Tuning a minibinder against a Bacteroidota acyltransferase

The target was an acyltransferase from Bacteroidota, and the binder was a three-helix miniprotein of 94 residues. All structures and binding changes described here are computer predictions, not measurements.

Target sequence: MGIFKKLYLLIFLPLNLLKLRLFRVKHGKVTIFGPLLIINRGHMVLGDRARINSGKYKNPIGGDTRSSIMVKNNASLVIGTNLRMSNSAIYCAQAITFGNNVMIGGSCKIWDSDFHPIDPDVRLATPNEGYKTAPIHIADNVFIGGASIILKGTTIGENSVIGAGSVVSGTIPPNEIWGGNPARFIKKLK

Starting design: GFDFDDDDDDDFDDVISYLKSLYESLKDEADDPDNSFLKEMLKMLEKLIKILQAMKSGKDDEEYEKNFEAFDNLIDDFADFFDKFLDEEDDDRR

The two are predicted to dock like this:
């Protein structure tokens, strides 16, 4: 591995940790490779042993994009232990919780907000007001396949698997595999 | 477990010490004219160290906020610098 690749992989480690502290993120011992985009204006907890890959070299499926985390004012993002996430985005405008041992494949997007009103008359008049949010809950040991979108109000039960390229809303029971757009039941794990 | 340490100057000292150690480890290689990117990287590293030192010593909320913005912008510049260099390296291999 060339010296510049090693520098890229190593130099952001301490800088990312300092950014977490400066944004008042409560965190355990975590490892964040590459340049993390993060803004925390609310409450954020990142549990022990989290591993986040951002930018180049650590996830070839992620397309070299930077991982991003946005926590809005008065919002709450709580992540348990042992998170693995690559080149993915989390936008938290209300509340998002992850249990322990959650794996998020490359290029996933998770948002608990509509960003804009669905009603066309409201959207034309006040495009950045009057939109809905709903909390997301992802339980322990969930695996979210790459290139998936998790929409507002989603609950995913423990141990469940989301197939790659899925668009997920609603409630997914524990111990099941779901996939597609919209995501639907595929099979039970047990 | 979470890290329950309050904000303190030891975090700035630890990061500053790490960056200074990295600077010293690369200084001799950056004197090679074939390593012009290392020279530019070390200049950015010096700026980063200076910003972190200013943030550590500052007590004015307005100056701290200005330095924090400068720190965040410089990290983005660092990332863009690496991305540009690594893209050029890949093109040269073709």
């Amino acid at each position: 591995m060339g010296i510049f690749k090693k520098l890229y992989l190593l130099i952001f480690l301490p800088l990312n940790l300092l950014k977490l502290r400066l944004f008042r993120v409560k965190h355990g011992k975590v490892t964040i490779f590459g340049p993390l985009l993060i803004i925390n204006r609310g409450h954020m907890v990142l549990g022990d042993r989290a591993r986040i890959n951002s930018g180049k070299y650590k996830n070839p499926i992620g397309g070299d994009t930077r991982s991003s985390i946005m926590v809005k004012n008065n919002a709450s993002l709580v992540i348990g232990t042992n998170l693995r996430m690559s080149n993915s985005a989390i936008y938290c405008a209300q509340a998002i919780t992850f249990g322990n041992n959650v794996m998020i494949g490359g290029s996933c997007k998770i948002w608990d907000s509509d960003f804009h009103p669905i009603d066309p008359d409201v959207r034309l008049a006040t495009p950045n007001e009057g939109y809905k949010t709903a909390p997301i809950h992802i339980a322990d040991n969930v695996f979210i396949g790459g290139a998936s979108i998790i929409l507002k109000g989603t609950t995913i039960g423990e141990n469940s698997v989301i197939g790659a390229g899925s668009v997920v809303s609603g409630t997914i029971p524990p111990n099941e595999i779901w996939g597609g757009n919209p995501a639907r039941f595929i099979k039970k794990l047990k | 477990g979470f890290d329950f340490d309050d904000d303190d100057d030891d975090d700035f000292d630890d990061v500053i010490s790490y960056l200074k150690s990295l600077y010293e480890s690369l200084k001799d290689e950056a004197d090679d004219p074939d390593n012009s990117f290392l020279k530019e990287m070390l200049k950015m590293l010096e700026k980063l160290i200076k910003i972190l030192q200013a943030m550590k010593s500052g007590k004015d909320d307005e100056e701290y906020e200005k330095n924090f913005e400068a720190f965040d912008n410089l990290i983005d510049d660092f990332a863009d610098f690496f991305d540009k260099f690594l893209d050029e390296e890949d093109d040269d291999r073709r």

The starting design lay along a greasy helical stretch at the target's N-terminus, from Ile3 to Phe23. All three binder helices lined this stretch with nonpolar side chains, and the third supplied a row of aromatics: Phe68, Phe71, Phe78, Phe82 and Phe85. Around the edges, binder aspartates formed salt bridges with the target's Lys19, Arg21, Lys56 and Arg66. Each mutant was built on the best design so far, called the working design, and compared with it.

Mutant 1. F2E put an acid in place of Phe2, which sat in the binder's opening loop and had no steady contact with the target. The predicted outcome was a less stable complex, and the mutation was dropped. The mutant could not be placed on the target with confidence. No lost contact explains this, though one more negative charge may have been unwelcome in a segment already crowded with aspartates.

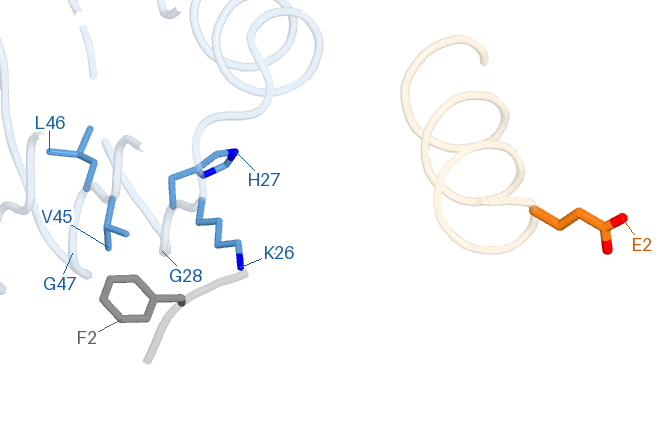
F2E overlaid on the earlier pose near the target's Lys26, His27 and Gly28, with the old side chain in gray, the new one in orange and target residues in blue. In every panel, a dashed line is a polar contact in that particular model; the text counts only contacts that most of the models share.

Mutant 2. V15A, Y64H and D76S came together. Val15 in helix 1 packed against the target's Pro14 and Leu18, while in helix 3 Tyr64 grazed the target's Leu22 and Asp76 paired with its Arg66. With these in the sequence, predicted affinity was lower, so the starting design stayed. No reliable binding position emerged. Trimming a nonpolar contact and removing a salt bridge could each have been costly, but the three mutations cannot be judged separately here.

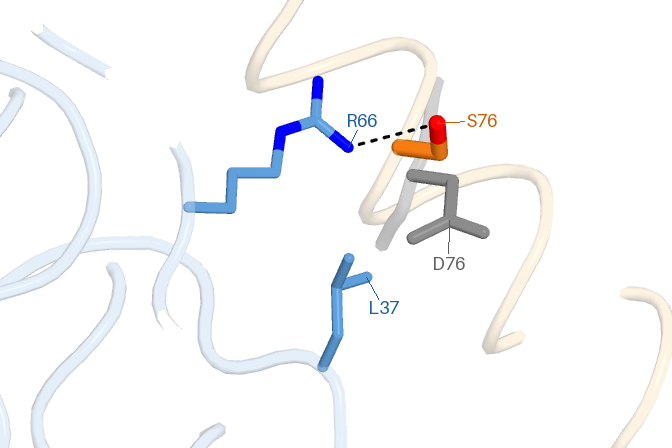
D76S beside the target's Leu37 and Arg66.

Mutant 3. F2L, M41I and I75L each exchanged one nonpolar side chain for another. The binder's Phe2 had no lasting contact, Met41 in helix 2 rested on the target's Leu7, and Ile75 in helix 3 met its Phe12 and Leu15. The changes seemed to hurt predicted binding, and none was kept. The binder's placement was again uncertain. Even conservative swaps alter branching and reach, which may have disturbed the fit at any of these positions.

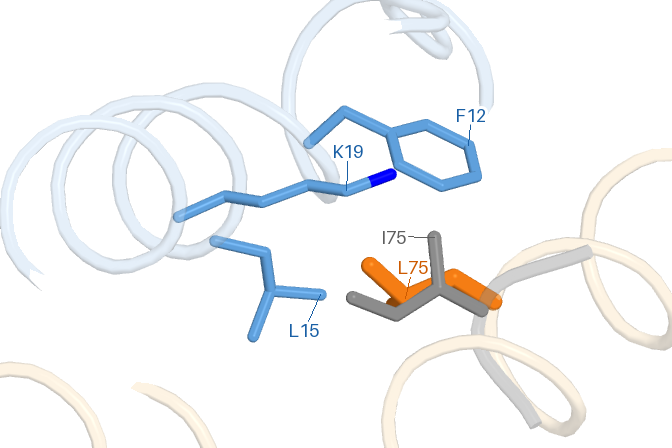
I75L with the target's Phe12, Leu15 and Lys19.

Mutant 4. A79R replaced a small helix 3 residue that nestled against the target's Phe12 and Pro35. The prediction classed it as affinity-reducing, and it was discarded. There was no dependable pose to inspect. A plausible reason is that a long, positive side chain suited neither the available space nor a region bordered by the target's Lys56 and Arg66.

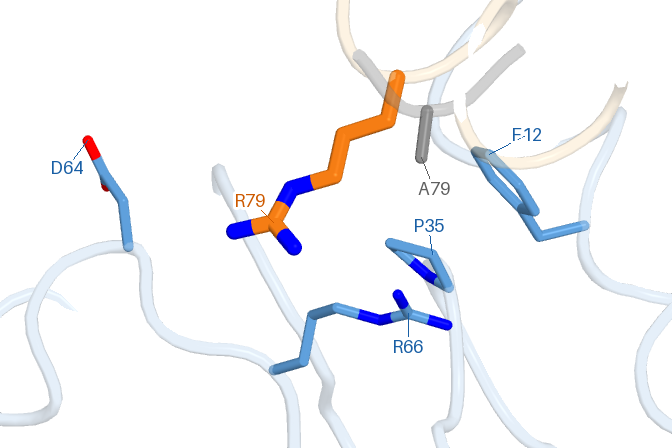
A79R among the target's Phe12, Pro35, Asp64 and Arg66.

Mutant 5. G1S altered the binder's first residue, which had no regular contact, and L38K altered a helix 2 leucine that packed against the target's Phe4. In the model, this binder held the target about as firmly as before, and the working design was unchanged. Neither new residue engaged the target, and the binder's Leu26 lost touch with the target's Leu7. Those contacts were apparently dispensable, perhaps because the binder's Phe37 and Phe85 also covered Phe4.

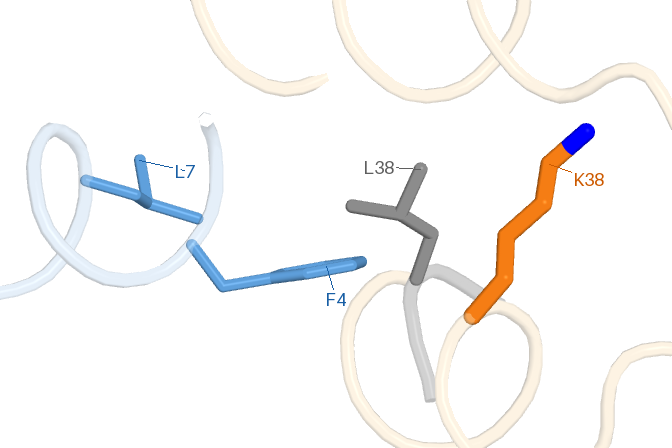
L38K near the target's Phe4 and Leu7.

Mutant 6. D7E lengthened a helix 1 acid that only brushed the target's Arg21, and I75E put an acid where isoleucine had met the target's Phe12 and Leu15. This binder was predicted to outbind the working design by a wide margin, and it took over. The pose shifted. Glu75 packed against the target's Phe12 and Pro35 and formed salt bridges with both Lys19 and Arg66, while Glu7 had no steady partner. Elsewhere, the binder's Asp72 gained a salt bridge to Arg66, and Asp11 and Tyr18 packed against the target's Arg21 and Leu10, although a few nonpolar contacts were lost. Glutamate likely suited this boundary because its carbon stem could lie on the greasy surface while its tip reached two positive charges, something neither isoleucine nor leucine can do. Still, neither mutation was tested alone.

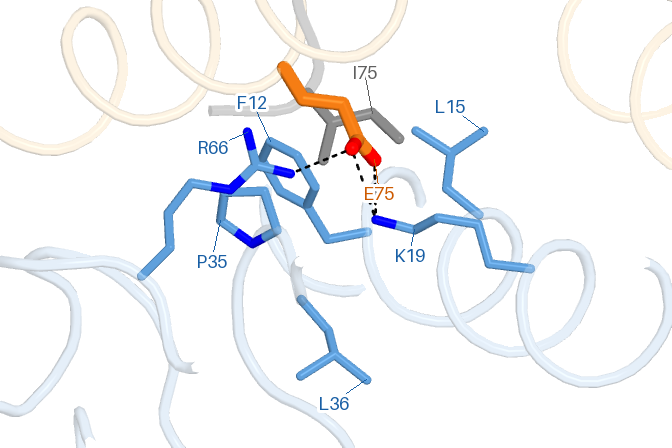
I75E, with the old binder overlaid on the new pose, among the target's Phe12, Leu15, Lys19, Pro35 and Arg66.

Mutant 7. M41L and F85W changed two nonpolar contacts. The binder's Met41 now touched the target's Leu7 and Ile11, and Phe85 in helix 3 lay against its Phe4. The computed result was a destabilized complex, so both were left behind. Leu41 reached only Leu7, while Trp85 kept the Phe4 contact. The binder's Leu26 regained Leu7, but Ala79 came away from the target's Pro35. Methionine's flexible reach may fit better than either branched replacement tried, though the bulkier tryptophan could equally have been responsible.

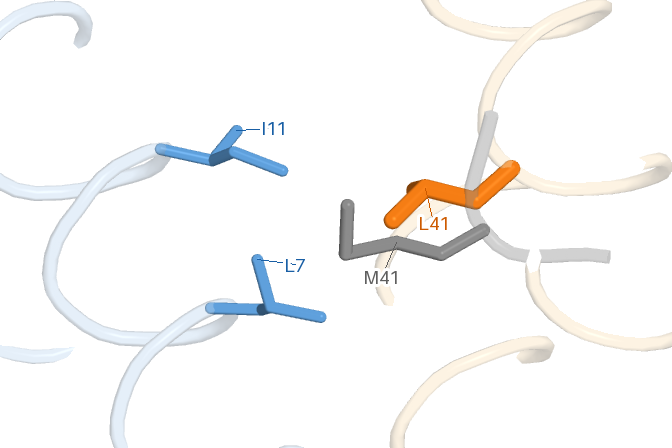
M41L next to the target's Leu7 and Ile11.

Mutant 8. D3H changed an aspartate in the binder's opening loop that made only glancing contact with the target's Arg24. Once it was in the sequence, expected affinity was higher, and this became the working design. His3 had no steady contact with the target, so the interface offers no direct explanation. Easing the loop's dense negative charge is one possibility.

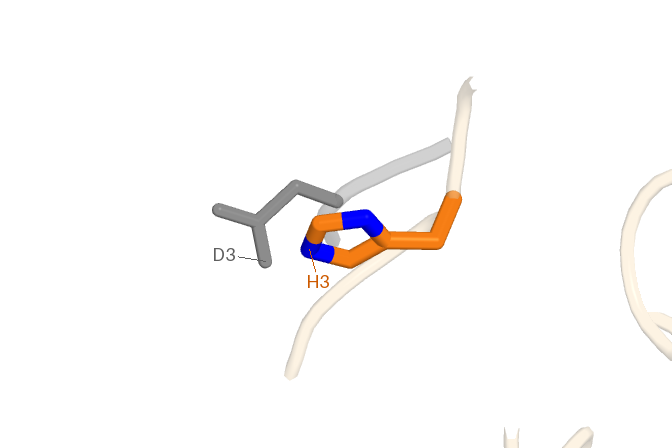
D3H, with the old binder overlaid on the new pose and no target residue close enough to draw.

Mutant 9. L48H put a polar ring in place of a helix 2 leucine that packed against the target's Leu15. The change appeared to hurt predicted binding badly and was rejected. His48 hardly reached Leu15, and the binder's Ala79 lost contact with the target's Phe12. This position probably needed leucine's greasy surface and shape, and a flat, polar histidine supplied neither.

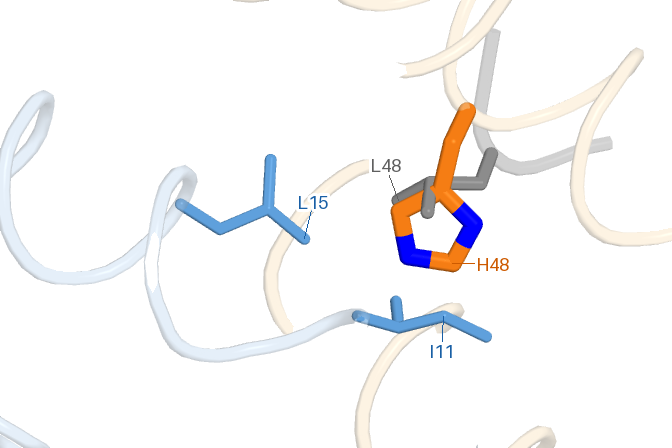
L48H facing the target's Ile11 and Leu15.

Mutant 10. D72Q neutralized a helix 3 aspartate that held the target's Arg66 through both a salt bridge and a backbone hydrogen bond. It was classed as roughly affinity-neutral in the prediction and was not adopted at this step. Gln72 kept the hydrogen bond and lost the salt bridge. That charge pair may have been redundant, since the binder's Glu75 also paired with Arg66.

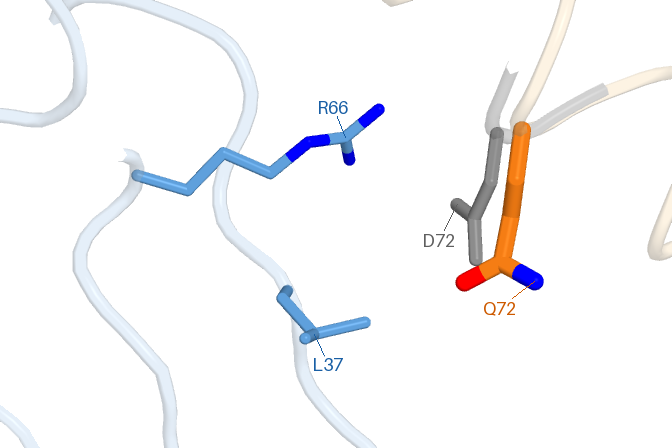
D72Q beside the target's Leu37 and Arg66.

Mutant 11. Y64F was combined with D72Q. The binder's Tyr64 had no stable contact by now, and Asp72 still made its two links to the target's Arg66. The modelled binder gripped the target about as firmly, so the working design stood. Phe64 stayed out of the interface, and Gln72 again kept just the hydrogen bond. The tyrosine hydroxyl seemed to matter little in this pose.

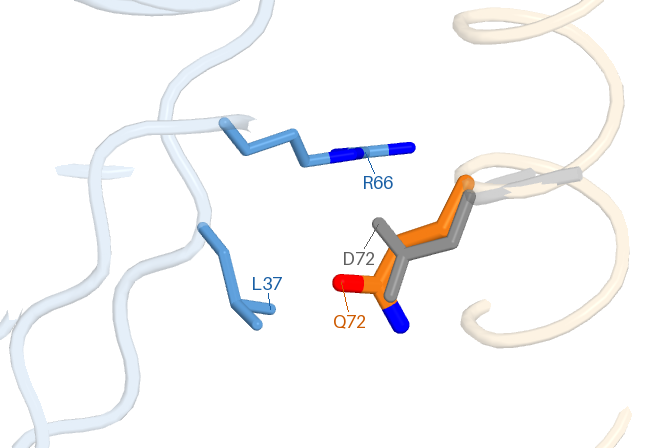
D72Q in the double mutant, with the target's Leu37 and Arg66.

Mutant 12. L48F and L52P changed helix 2, and E89D shortened an acid near the end of helix 3. Leu48 packed against the target's Leu15, and Leu52 skimmed its Leu15 and Leu18. Glu89 lay against the target's Gly2 and Phe4 and hydrogen-bonded to the backbone of Ile3, Phe4 and Lys5. This binder was predicted to fall far short of the working design and was set aside. It found no trustworthy pose. Proline could have broken the helix, phenylalanine could have crowded Leu15, and aspartate may have been too short to cap the start of the target's helix. Their shares of the loss are unknown.

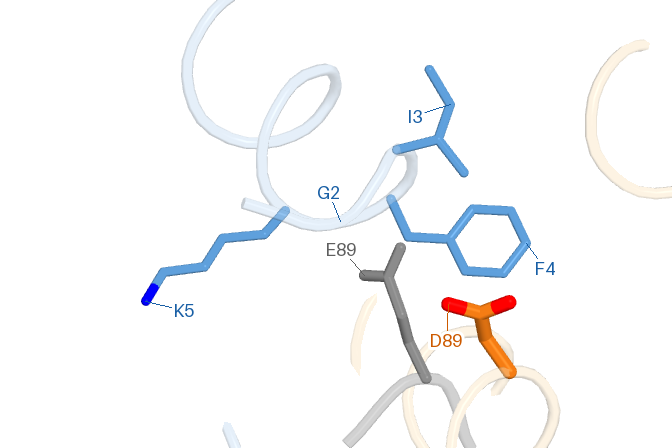
E89D overlaid on the earlier pose, with the target's Gly2, Ile3, Phe4 and Lys5.

Mutant 13. R93N changed an arginine in the binder's tail that made fleeting contact with the target's Gly2. The calculation left the complex about as stable as before, and the mutation was not retained. Asn93 had no steady contact, consistent with a tail that contributed little.

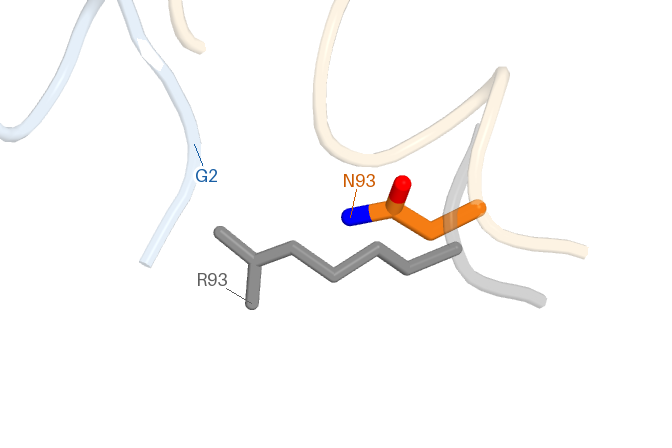
R93N near the target's Gly2.

Mutant 14. E29H, D72Q and A79D were introduced together. Glu29 in helix 1 had no regular contact, Asp72 was linked to the target's Arg66, and Ala79 sat against its Phe12 and Pro35. With all three in place, predicted affinity rose, and they were carried forward. Asp79 packed against the target's Pro35, Gly55 and Lys56 and hydrogen-bonded to the Lys56 backbone. His29 had no steady partner, and Gln72 kept only its hydrogen bond. The binder's Leu26 picked up the target's Leu7, while Met41 let go of Ile11. A short acid plausibly suited this positive neighborhood where arginine had not. D72Q had been neutral alone, but the effects of A79D and E29H were not separated.

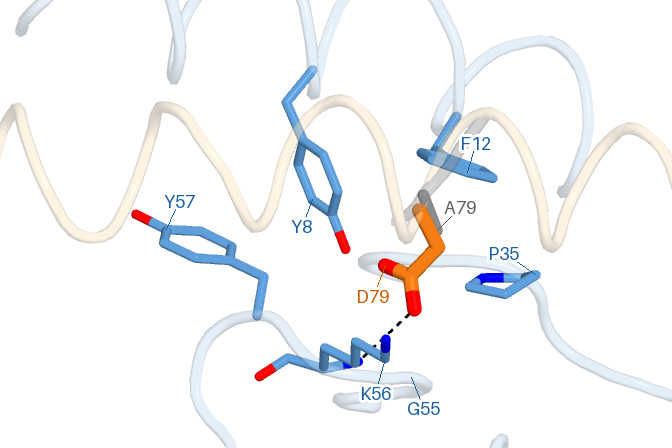
A79D among the target's Tyr8, Phe12, Pro35, Gly55, Lys56 and Tyr57.

Mutant 15. F71L shrank a helix 3 aromatic that packed against the target's Leu15 and Lys19. The change seemed to weaken predicted binding and was not kept. Leu71 only grazed Lys19. The binder also lost the salt bridge from Glu7 to the target's Arg24 and the contact from Phe82 to its Ile11. The ring was probably needed to span the gap between Leu15 and the carbon stem of Lys19.

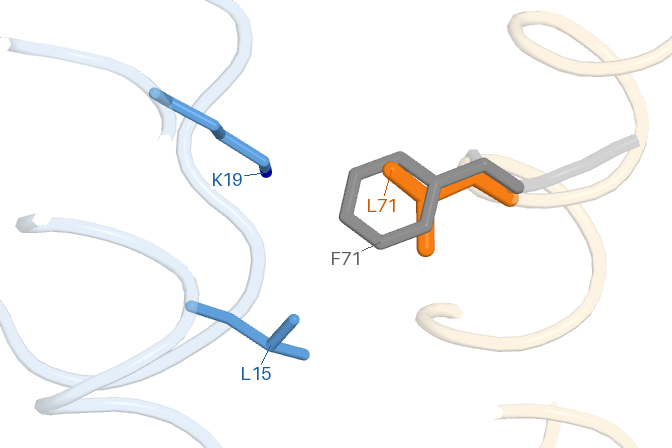
F71L with the target's Leu15 and Lys19.

The best design overall was mutant 14, carrying D3H, D7E, E29H, D72Q, I75E and A79D. It had a confidently modelled interface and was predicted to bind far better than the starting design.

Final design: GFHFDDEDDDDFDDVISYLKSLYESLKDHADDPDNSFLKEMLKMLEKLIKILQAMKSGKDDEEYEKNFEAFQNLEDDFDDFFDKFLDEEDDDRR

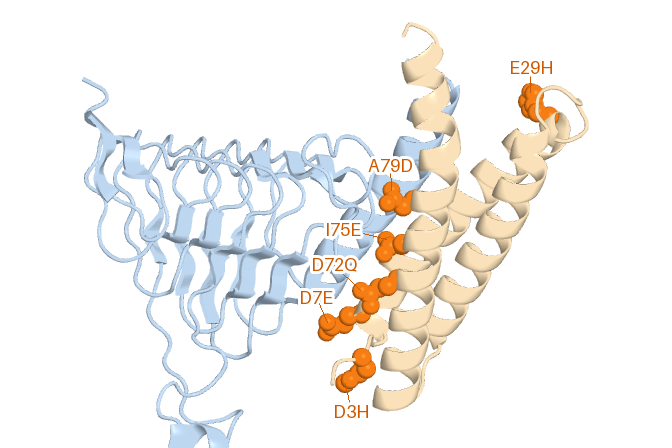
The final complex, with the target in pale blue, the binder in pale orange and side chains that differ from the start as orange spheres.

For this target, the predictions favor a well-fitted nonpolar face along the N-terminal helical stretch. The clearest preferences were leucine at binder position 48, against the target's Leu15, and phenylalanine at 71, across Leu15 and Lys19. The binder's Met41, Phe78, Phe82 and Phe85 extended that face toward the target's Phe4, though none was tested alone.

Around this face, the predictions favor acids that meet the target's positive charges and exposed backbone. In the final model, Glu75 bridged the target's Lys19 and Arg66, Asp79 reached its Lys56 backbone, Glu89 capped its first helix, and helix 1 acids paired with its Arg21 and Arg24. The evidence for Glu75, Asp79 and Glu89 came from combined mutations. Binder positions 38, 64, 72 and 93 tolerated the replacements tried. The predictions argue against arginine at 79, histidine at 48, a smaller side chain at 71 and added acid at position 2, and proline inside helix 2 remains a likely hazard.